The target was an archaeal TerB family tellurite resistance protein.

Target sequence: MALEPSRGLYLYLRTLNEALGDGIVTNDEAQILKVLANALGVRPSETAECLSVARGESVNPFDELEEDYSGHRMGDVTTYQTALIAALDDEVISEDEWSMLNSLRTLIGLQKDQHTMIEEAIRSMEDVDRTGLRRIERLNRFNTVCPY

Starting minibinder sequence: SKDKAEGYKDFFDFFELIMNVIKRRLKEGAEVTKSSINRAEVQIEQAEKFIKEAEEEGIFEDEEDLEDAAKKLKNARKVLKLQKKKYNEQLAAQ

Predicted structure:
């Protein structure tokens, strides 16, 4: 089974590689990777294969394709916004999760002052809108129009 | 198409929130960085793309929704102009 290269898959795999560090993904890291997979359009069947790639057990789909997919895209900021909303609403916020978020921020070229602006905007969102949707549900809906 | 219209509305709601944060920081006298200008430019470019798509594909059934999005974009361009003015003033003061 071959992974179909995409910017979303590229970001996911790069973030997974950084999370693995010494080869171990903690439960906290796994939770944020699940959020990232959803935000980046990476299917569950693809995430399992990504883990094999990150462990060196399968061929990296971006070998010889790095330059085609390493460029920053408009969807990068939306991806970070989604991950940060999920982390802020998630029951588990840890140093490992923040380390992964900082890695993702750096990978997509966002500065720390840009992070604080995004965080402030998220905190100013109503928890539930007039239609009964929560912040993450609204963001998921808007993600349907902002492909990666 | 109804789901797509709601997605575009959600984008413009969040876009407005980001621009309001930037505007508030300007009013409070916060230093403007080049990175904050670049971020506003990227968000405005995305908003322009979405308005163009919404017009061309008739995404919004209600014309007021398109007018509302255009108003948010117009306000954001004013914020960007203020950011650039403040940044130039900071450079001149060095």
């Amino acid at each position: 089974m071959a992974l179909e290269p995409s910017r979303g898959l590229y970001l996911y795999l790069r973030t997974l590689n950084e999370a693995l560090g010494d080869g171990i993904v903690t439960n906290d890291e796994a939770q944020i990777l699940k959020v990232l997979a959803n935000a980046l359009g990476v299917r569950p069947s693809e995430t399992a294969e990504c883990l094999s790639v990150a462990r060196g057990e399968s061929v990296n789909p971006f070998d010889e394709l790095e330059e085609d997919y390493s460029g920053h895209r408009m969807g990068d900021v939306t991806t970070y916004q989604t991950a940060l909303i999920a982390a802020l609403d998630d029951e588990v916020i840890s140093e490992d999760e923040w380390s992964m978020l900082n890695s993702l921020r750096t990978l997509i070229g966002l500065q720390k002052d840009q992070h604080t602006m995004i965080e402030e905007a998220i905190r100013s969102m109503e928890d539930v809108d007039r239609t009964g949707l929560r912040r993450i549900e609204r963001l998921n809906r808007f993600n349907t129009v902002c492909p990666y | 198409s109804k789901d797509k219209a709601e997605g575009y509305k959600d984008f413009f709601d969040f876009f407005e929130l980001i621009m309001n944060v930037i505007k508030r920081r300007l009013k409070e006298g916060a230093e403007v960085t080049k990175s904050s200008i670049n971020r506003a430019e990227v968000q405005i470019e995305q908003a322009e793309k979405f308005i163009k798509e919404a017009e061309e594909e008739g995404i919004f059934e209600d014309e007021e929704d398109l007018e509302d999005a255009a108003k948010k974009l117009k306000n954001a361009r004013k914020v960007l102009k203020l950011q650039k003015k403040k940044y130039n003033e900071q450079l001149a003061a060095q």

All structures and binding effects described here were computed, not measured.

The first mutant, R39V+F50L, altered the binder's second helix, where R39 lay against target Q114 and I118, and F50 against target V145 and C146. Relative to the starting design, predicted binding improved, and this mutant became the baseline. V39 retained only Q114 and L50 only C146, while binder V42 reached target V77. Smaller side chains may have let the helix settle better, although neither mutation was tested alone.

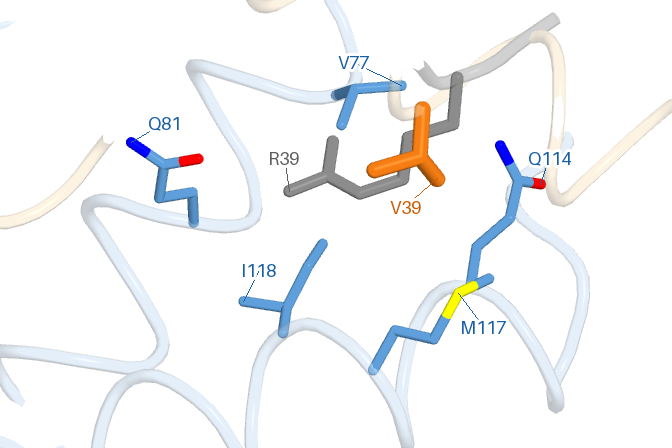
R39V near target V77, Q114 and I118, with the old side chain gray, the new one orange and target residues blue. Throughout, dashed lines are the polar contacts of just the one model drawn; the discussion ignores those that don't recur across predictions.

K4I+V21N changed the first helix, where K4 touched target V145 and V21 rested on target M117, E120 and A121. In this variant, the modelled association was weaker than in the baseline. I4 kept its contact, but N21 exchanged packing for hydrogen bonds to target S124 and the E120 backbone, which probably did not repay the loss of nonpolar contact.

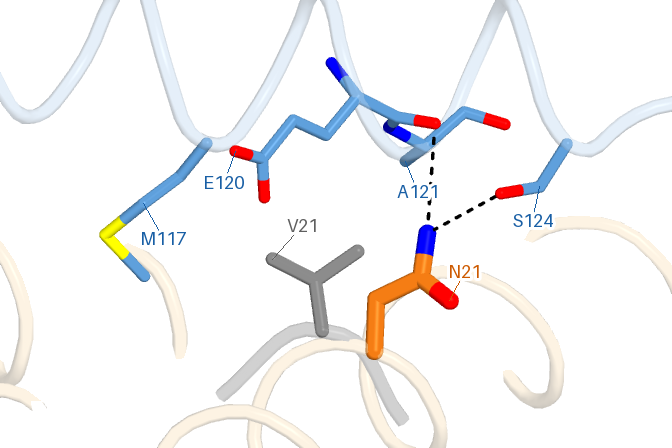
V21N beside target M117, E120, A121 and S124.

I18L+A70K replaced I18, which touched target A121 from the first helix, and A70, a third-helix residue without a steady target partner. Engineered into the baseline, the pair was predicted to tighten binding, and both mutations were carried forward. L18 spanned target M117, I118 and A121, and binder Q46 gained contacts with target M74 and T78. Because K70 still had no steady contact, a better fit of leucine was the likelier explanation.

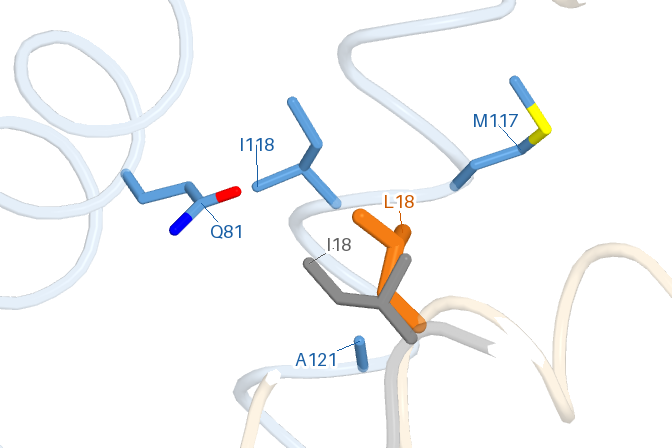
I18L with target M117, I118 and A121.

F14Y+N38E altered F14, nestled among target Q81, A121, I122 and M125, and N38, hydrogen-bonded to target H72. This variant was expected to bind about as well as the baseline and was not retained. Y14 kept the packing and added a hydrogen bond to Q81, and E38 still bonded to H72. Binder R25 lost its salt bridge to target E120, possibly offsetting any gain.

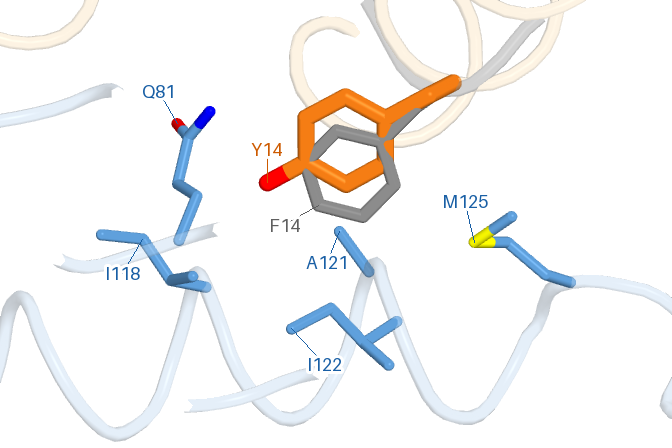
F14Y among target Q81, A121, I122 and M125.

D3E+F14N changed the same phenylalanine together with D3, which only grazed target R141 and V145. For this pair, binding was predicted to fall. E3 remained marginal, and N14 merely brushed target Q81 and M125, suggesting that a small amide could not replace the ring on this largely hydrophobic surface.

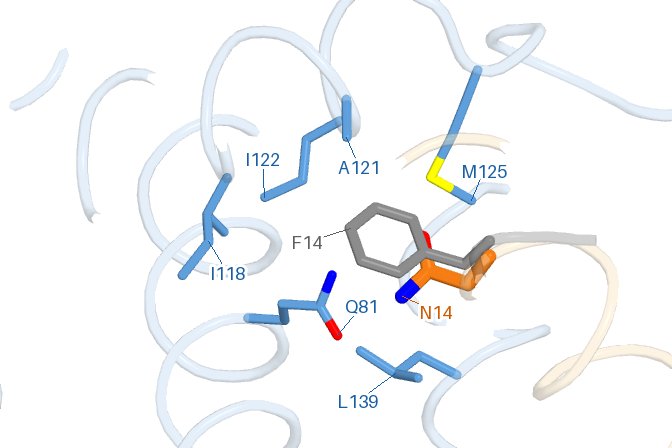
F14N among target Q81, A121, I122 and M125.

L18V+N38Q replaced the leucine spanning target M117, I118 and A121 and the asparagine bonded to target H72. So edited, the binder was expected to bind less strongly. V18 reached only A121, while Q38 lost the hydrogen bond and scarcely met target Q114. Either loss could have contributed.

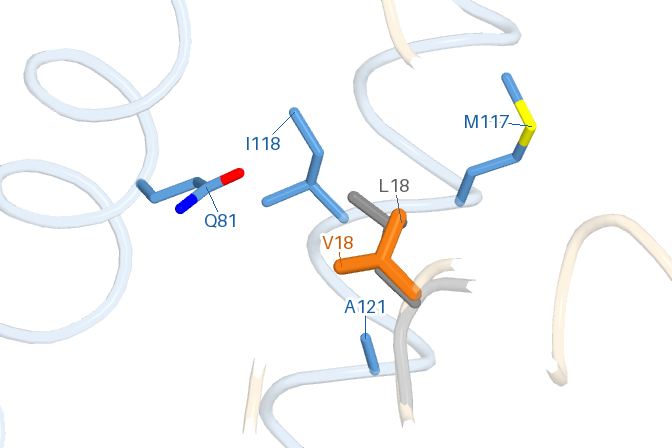
L18V facing target M117, I118 and A121.

R24H+Q43M involved R24, salt-bridged to target E120 from the first helix, and Q43, resting on target V77 from the second. Relative to the baseline, computed binding deteriorated sharply. H24 had no lasting target contact, and M43 only skimmed V77. Histidine, shorter and mostly uncharged, was probably a poor substitute for arginine opposite a glutamate.

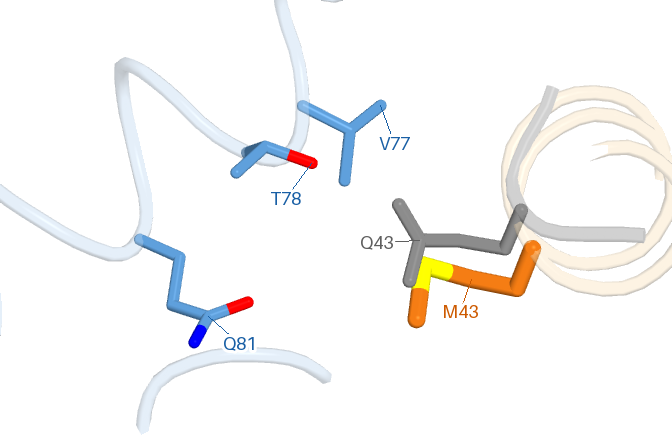
Q43M near target V77, T78 and Q81.

Q46V+L50F changed two second-helix residues: Q46 touched target M74 and hydrogen-bonded to T78, while L50 by now lay against target F142. In this variant, the predicted association was far weaker than in the baseline. V46 kept M74 but lacked the hydrogen bond, and F50 only grazed target C146. Losing both a polar anchor and the leucine's packing plausibly explained the decline.

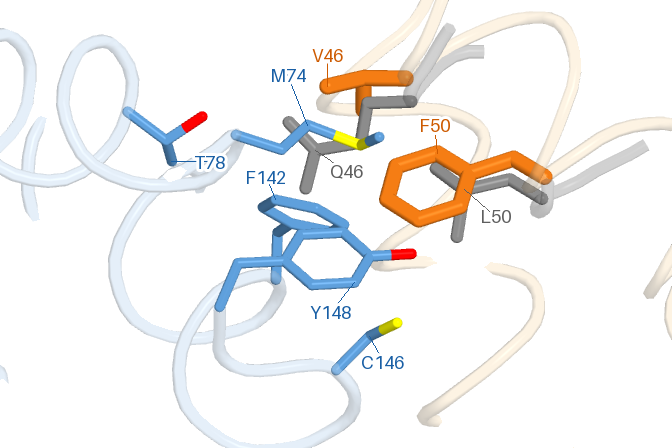
Q46V+L50F with target M74, T78, F142 and C146.

K4L+V21I returned to the lysine against target V145 and the valine against target M117, E120 and A121. Introduced into the baseline, these mutations greatly loosened modelled binding. L4 still met V145, but I21 lost M117. Isoleucine may have fitted poorly there, although the contact changes were modest for so large an effect.

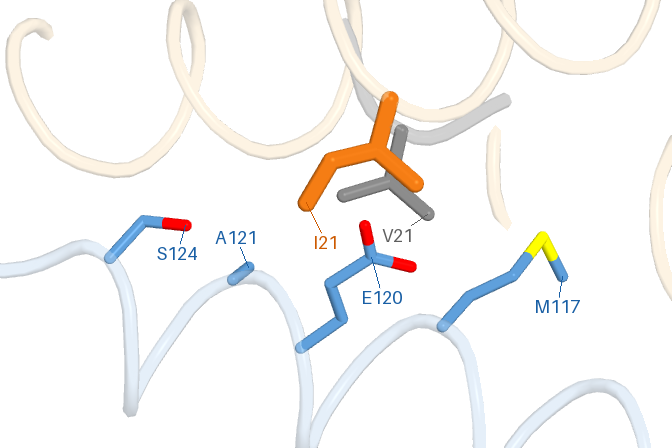
V21I beside target M117, E120 and A121.

D3G+E45D altered D3, at the fringe of target R141 and V145, and E45, which leaned on target M74. The variant was predicted to bind worse. G3 made no steady contact, and D45 kept M74, though binder Q46 lost it. Glycine and aspartate both favor helices less than the residues they replaced, which may have contributed.

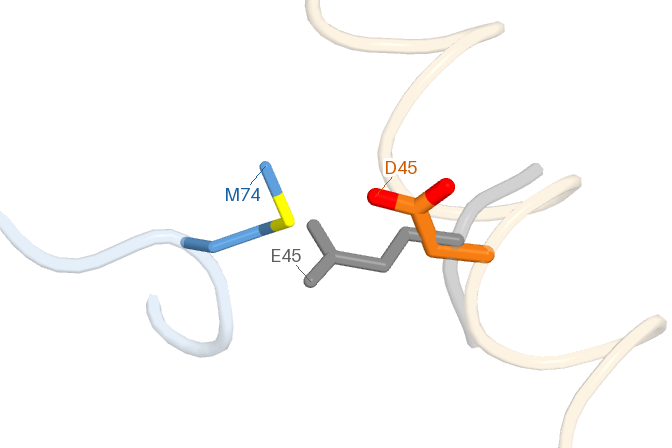
E45D next to target M74.

L18V+R25V shortened two first-helix residues: L18 covered target M117, I118 and A121, and R25 touched M117 while salt-bridging to target E120. For this pair, binding was expected to fall steeply. V18 hardly reached A121, and V25 kept M117 without the salt bridge. Reduced packing and lost charge pairing probably acted together.

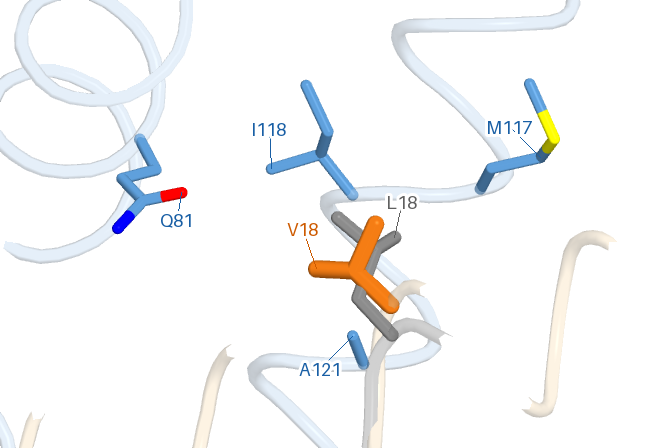
L18V with target Q81, M117, I118 and A121.

L17V+Q43F replaced L17, against target M125, and Q43, against target V77. With these changes, the binder was predicted to bind less strongly. V17 added target A121 and S124, and F43 moved onto target T78 and Q81. However, binder V21 lost target M117 and binder Q46 lost target M74, so the new contacts may have displaced more useful ones.

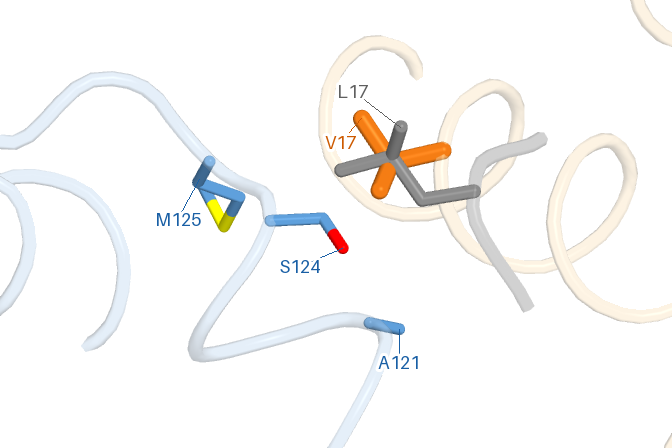
L17V near target A121, S124 and M125.

F11D+L17K placed charges in the first helix, where F11 met target F142 and L17 met target M125. Relative to the baseline, predicted binding deteriorated markedly. Both positions kept their partners, and K17 added target S124, but the binder shifted and its D10 lost a salt bridge to target R141. The cost of holding charges against hydrophobic side chains was a likely cause.

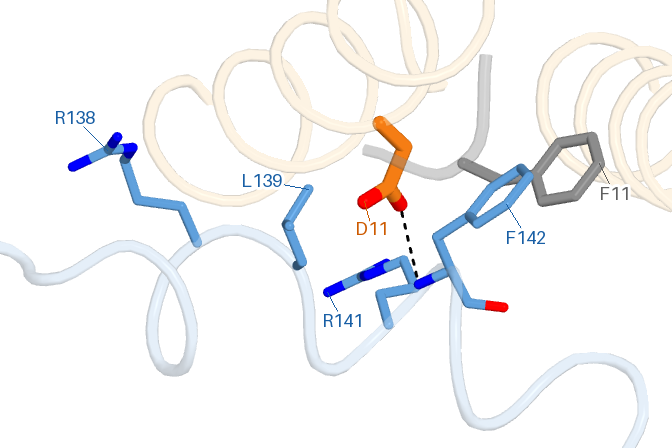
F11D beside target R138, R141 and F142.

F14Y+R24V changed the ring lying among target Q81, A121, I122 and M125 and an arginine paired with target E120. In this variant, the computed association was weaker than in the baseline. Y14 hydrogen-bonded to Q81 and exchanged I122 and M125 for target L139, while V24 had no steady partner. Since tyrosine had been tolerated alongside N38E, the missing salt bridge was the more probable cause.

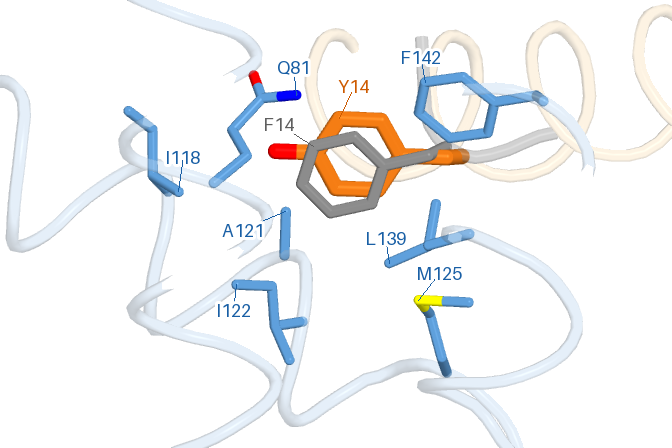
F14Y among target Q81, A121, I122, M125 and L139.

F14W+E45L enlarged the same ring and replaced the glutamate resting on target M74. Built into the baseline, the pair was predicted to loosen binding. L45 kept M74, and W14 bonded to target Q81 and gained I118 but lost M125. Binder V21 also lost target M117, suggesting that the bulkier ring disturbed packing along the helix.

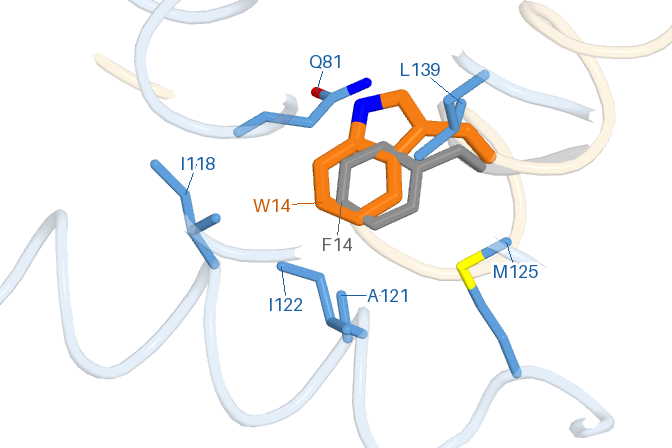
F14W among target Q81, I118, A121, I122 and M125.

E6Q+N38L altered E6, which lay against target R141, and N38, hydrogen-bonded to target H72. This variant was predicted to bind better and became the baseline. Q6 kept its contact and L38 packed against H72, although binder T33 and S35 lost hydrogen bonds to target D113, Q111 and Q114. Leucine may have suited the histidine ring better than an amide did, but the two mutations were not separated.

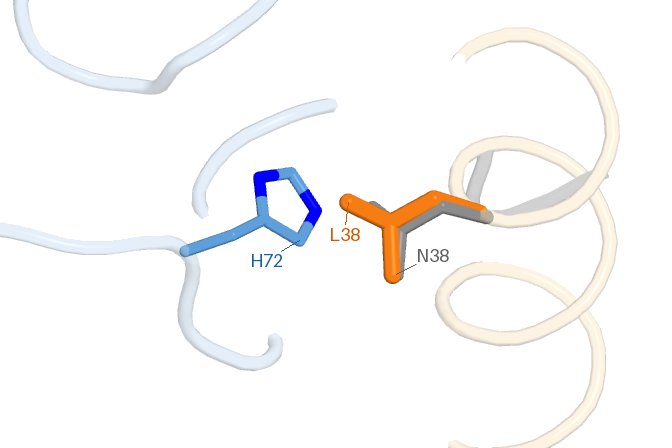
N38L next to target H72.

D10E+Q46K changed D10, which salt-bridged to target R141 and touched R138 near the like-charged D129, and Q46, which engaged target M74 and T78. For this pair, binding was expected to fall substantially. E10 reproduced the old contacts, while K46 kept the T78 bond but exchanged M74 for target F142. Binder K49 also lost M74, and binder L38 lost target H72, so poorer seating against that target loop may have been responsible.

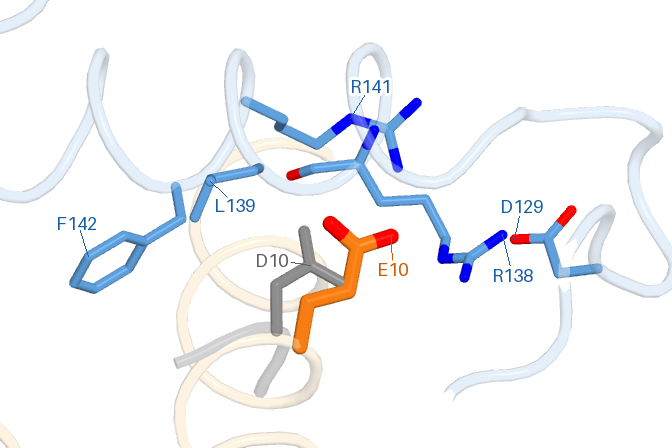
D10E near target D129, R138 and R141.

K4L+S35E replaced K4, against target V145, and S35, which touched target Q111 and hydrogen-bonded to Q114 from the second helix. So edited, the binder was predicted to bind less strongly. Both new residues kept their packing partners, but E35 lacked the hydrogen bond. Glutamate was perhaps too long for that geometry, although a cost from K4L could not be excluded.

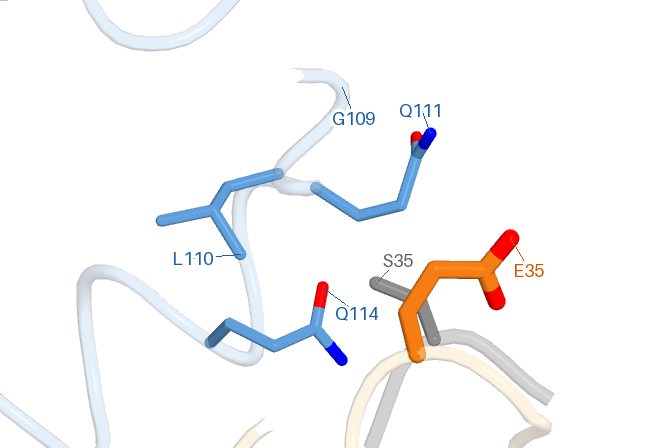
S35E beside target Q111 and Q114.

The best design overall carried E6Q+I18L+N38L+R39V+F50L+A70K. It was predicted to bind far better than the starting design, and its interface was modelled with confidence.

Final sequence: SKDKAQGYKDFFDFFELLMNVIKRRLKEGAEVTKSSILVAEVQIEQAEKLIKEAEEEGIFEDEEDLEDAKKKLKNARKVLKLQKKKYNEQLAAQ

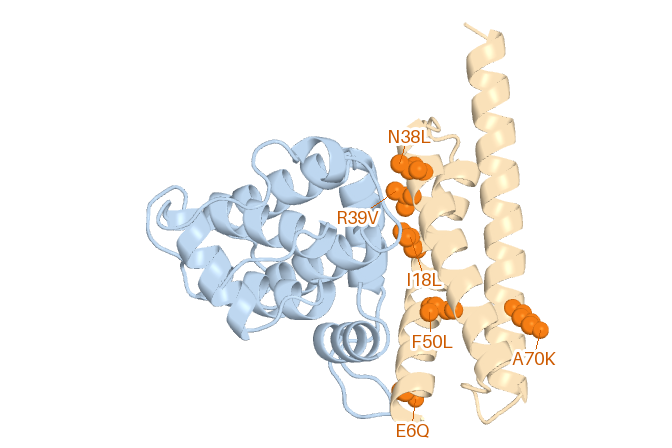
The final complex, with the target pale blue, the binder pale orange and the side chains that differ from the start as orange spheres.

Taken together, the predictions favored a closely fitted hydrophobic face on the binder's first helix: F11 against target F142, F14 among target Q81, A121, I122 and M125, L17 against M125, and L18 and V21 over target M117 and A121. Charge pairs flanked this face, with binder R24 and R25 opposite target E120 and binder D10 opposite target R141. On the second helix, the favored residues were leucine at 38 against target H72, valine at 39, leucine at 50, and S35 and Q46 for hydrogen bonds to target Q114 and T78, respectively.

Because mutations came in pairs, these individual preferences remained inferences. The predictions nevertheless argued against placing charges or small polar residues on the hydrophobic face, shortening L18, enlarging V21, introducing tryptophan at 14, or replacing R24, R25 or Q46 of the binder. Additional hydrogen bonds brought no predicted benefit when existing packing or salt bridges were lost alongside them.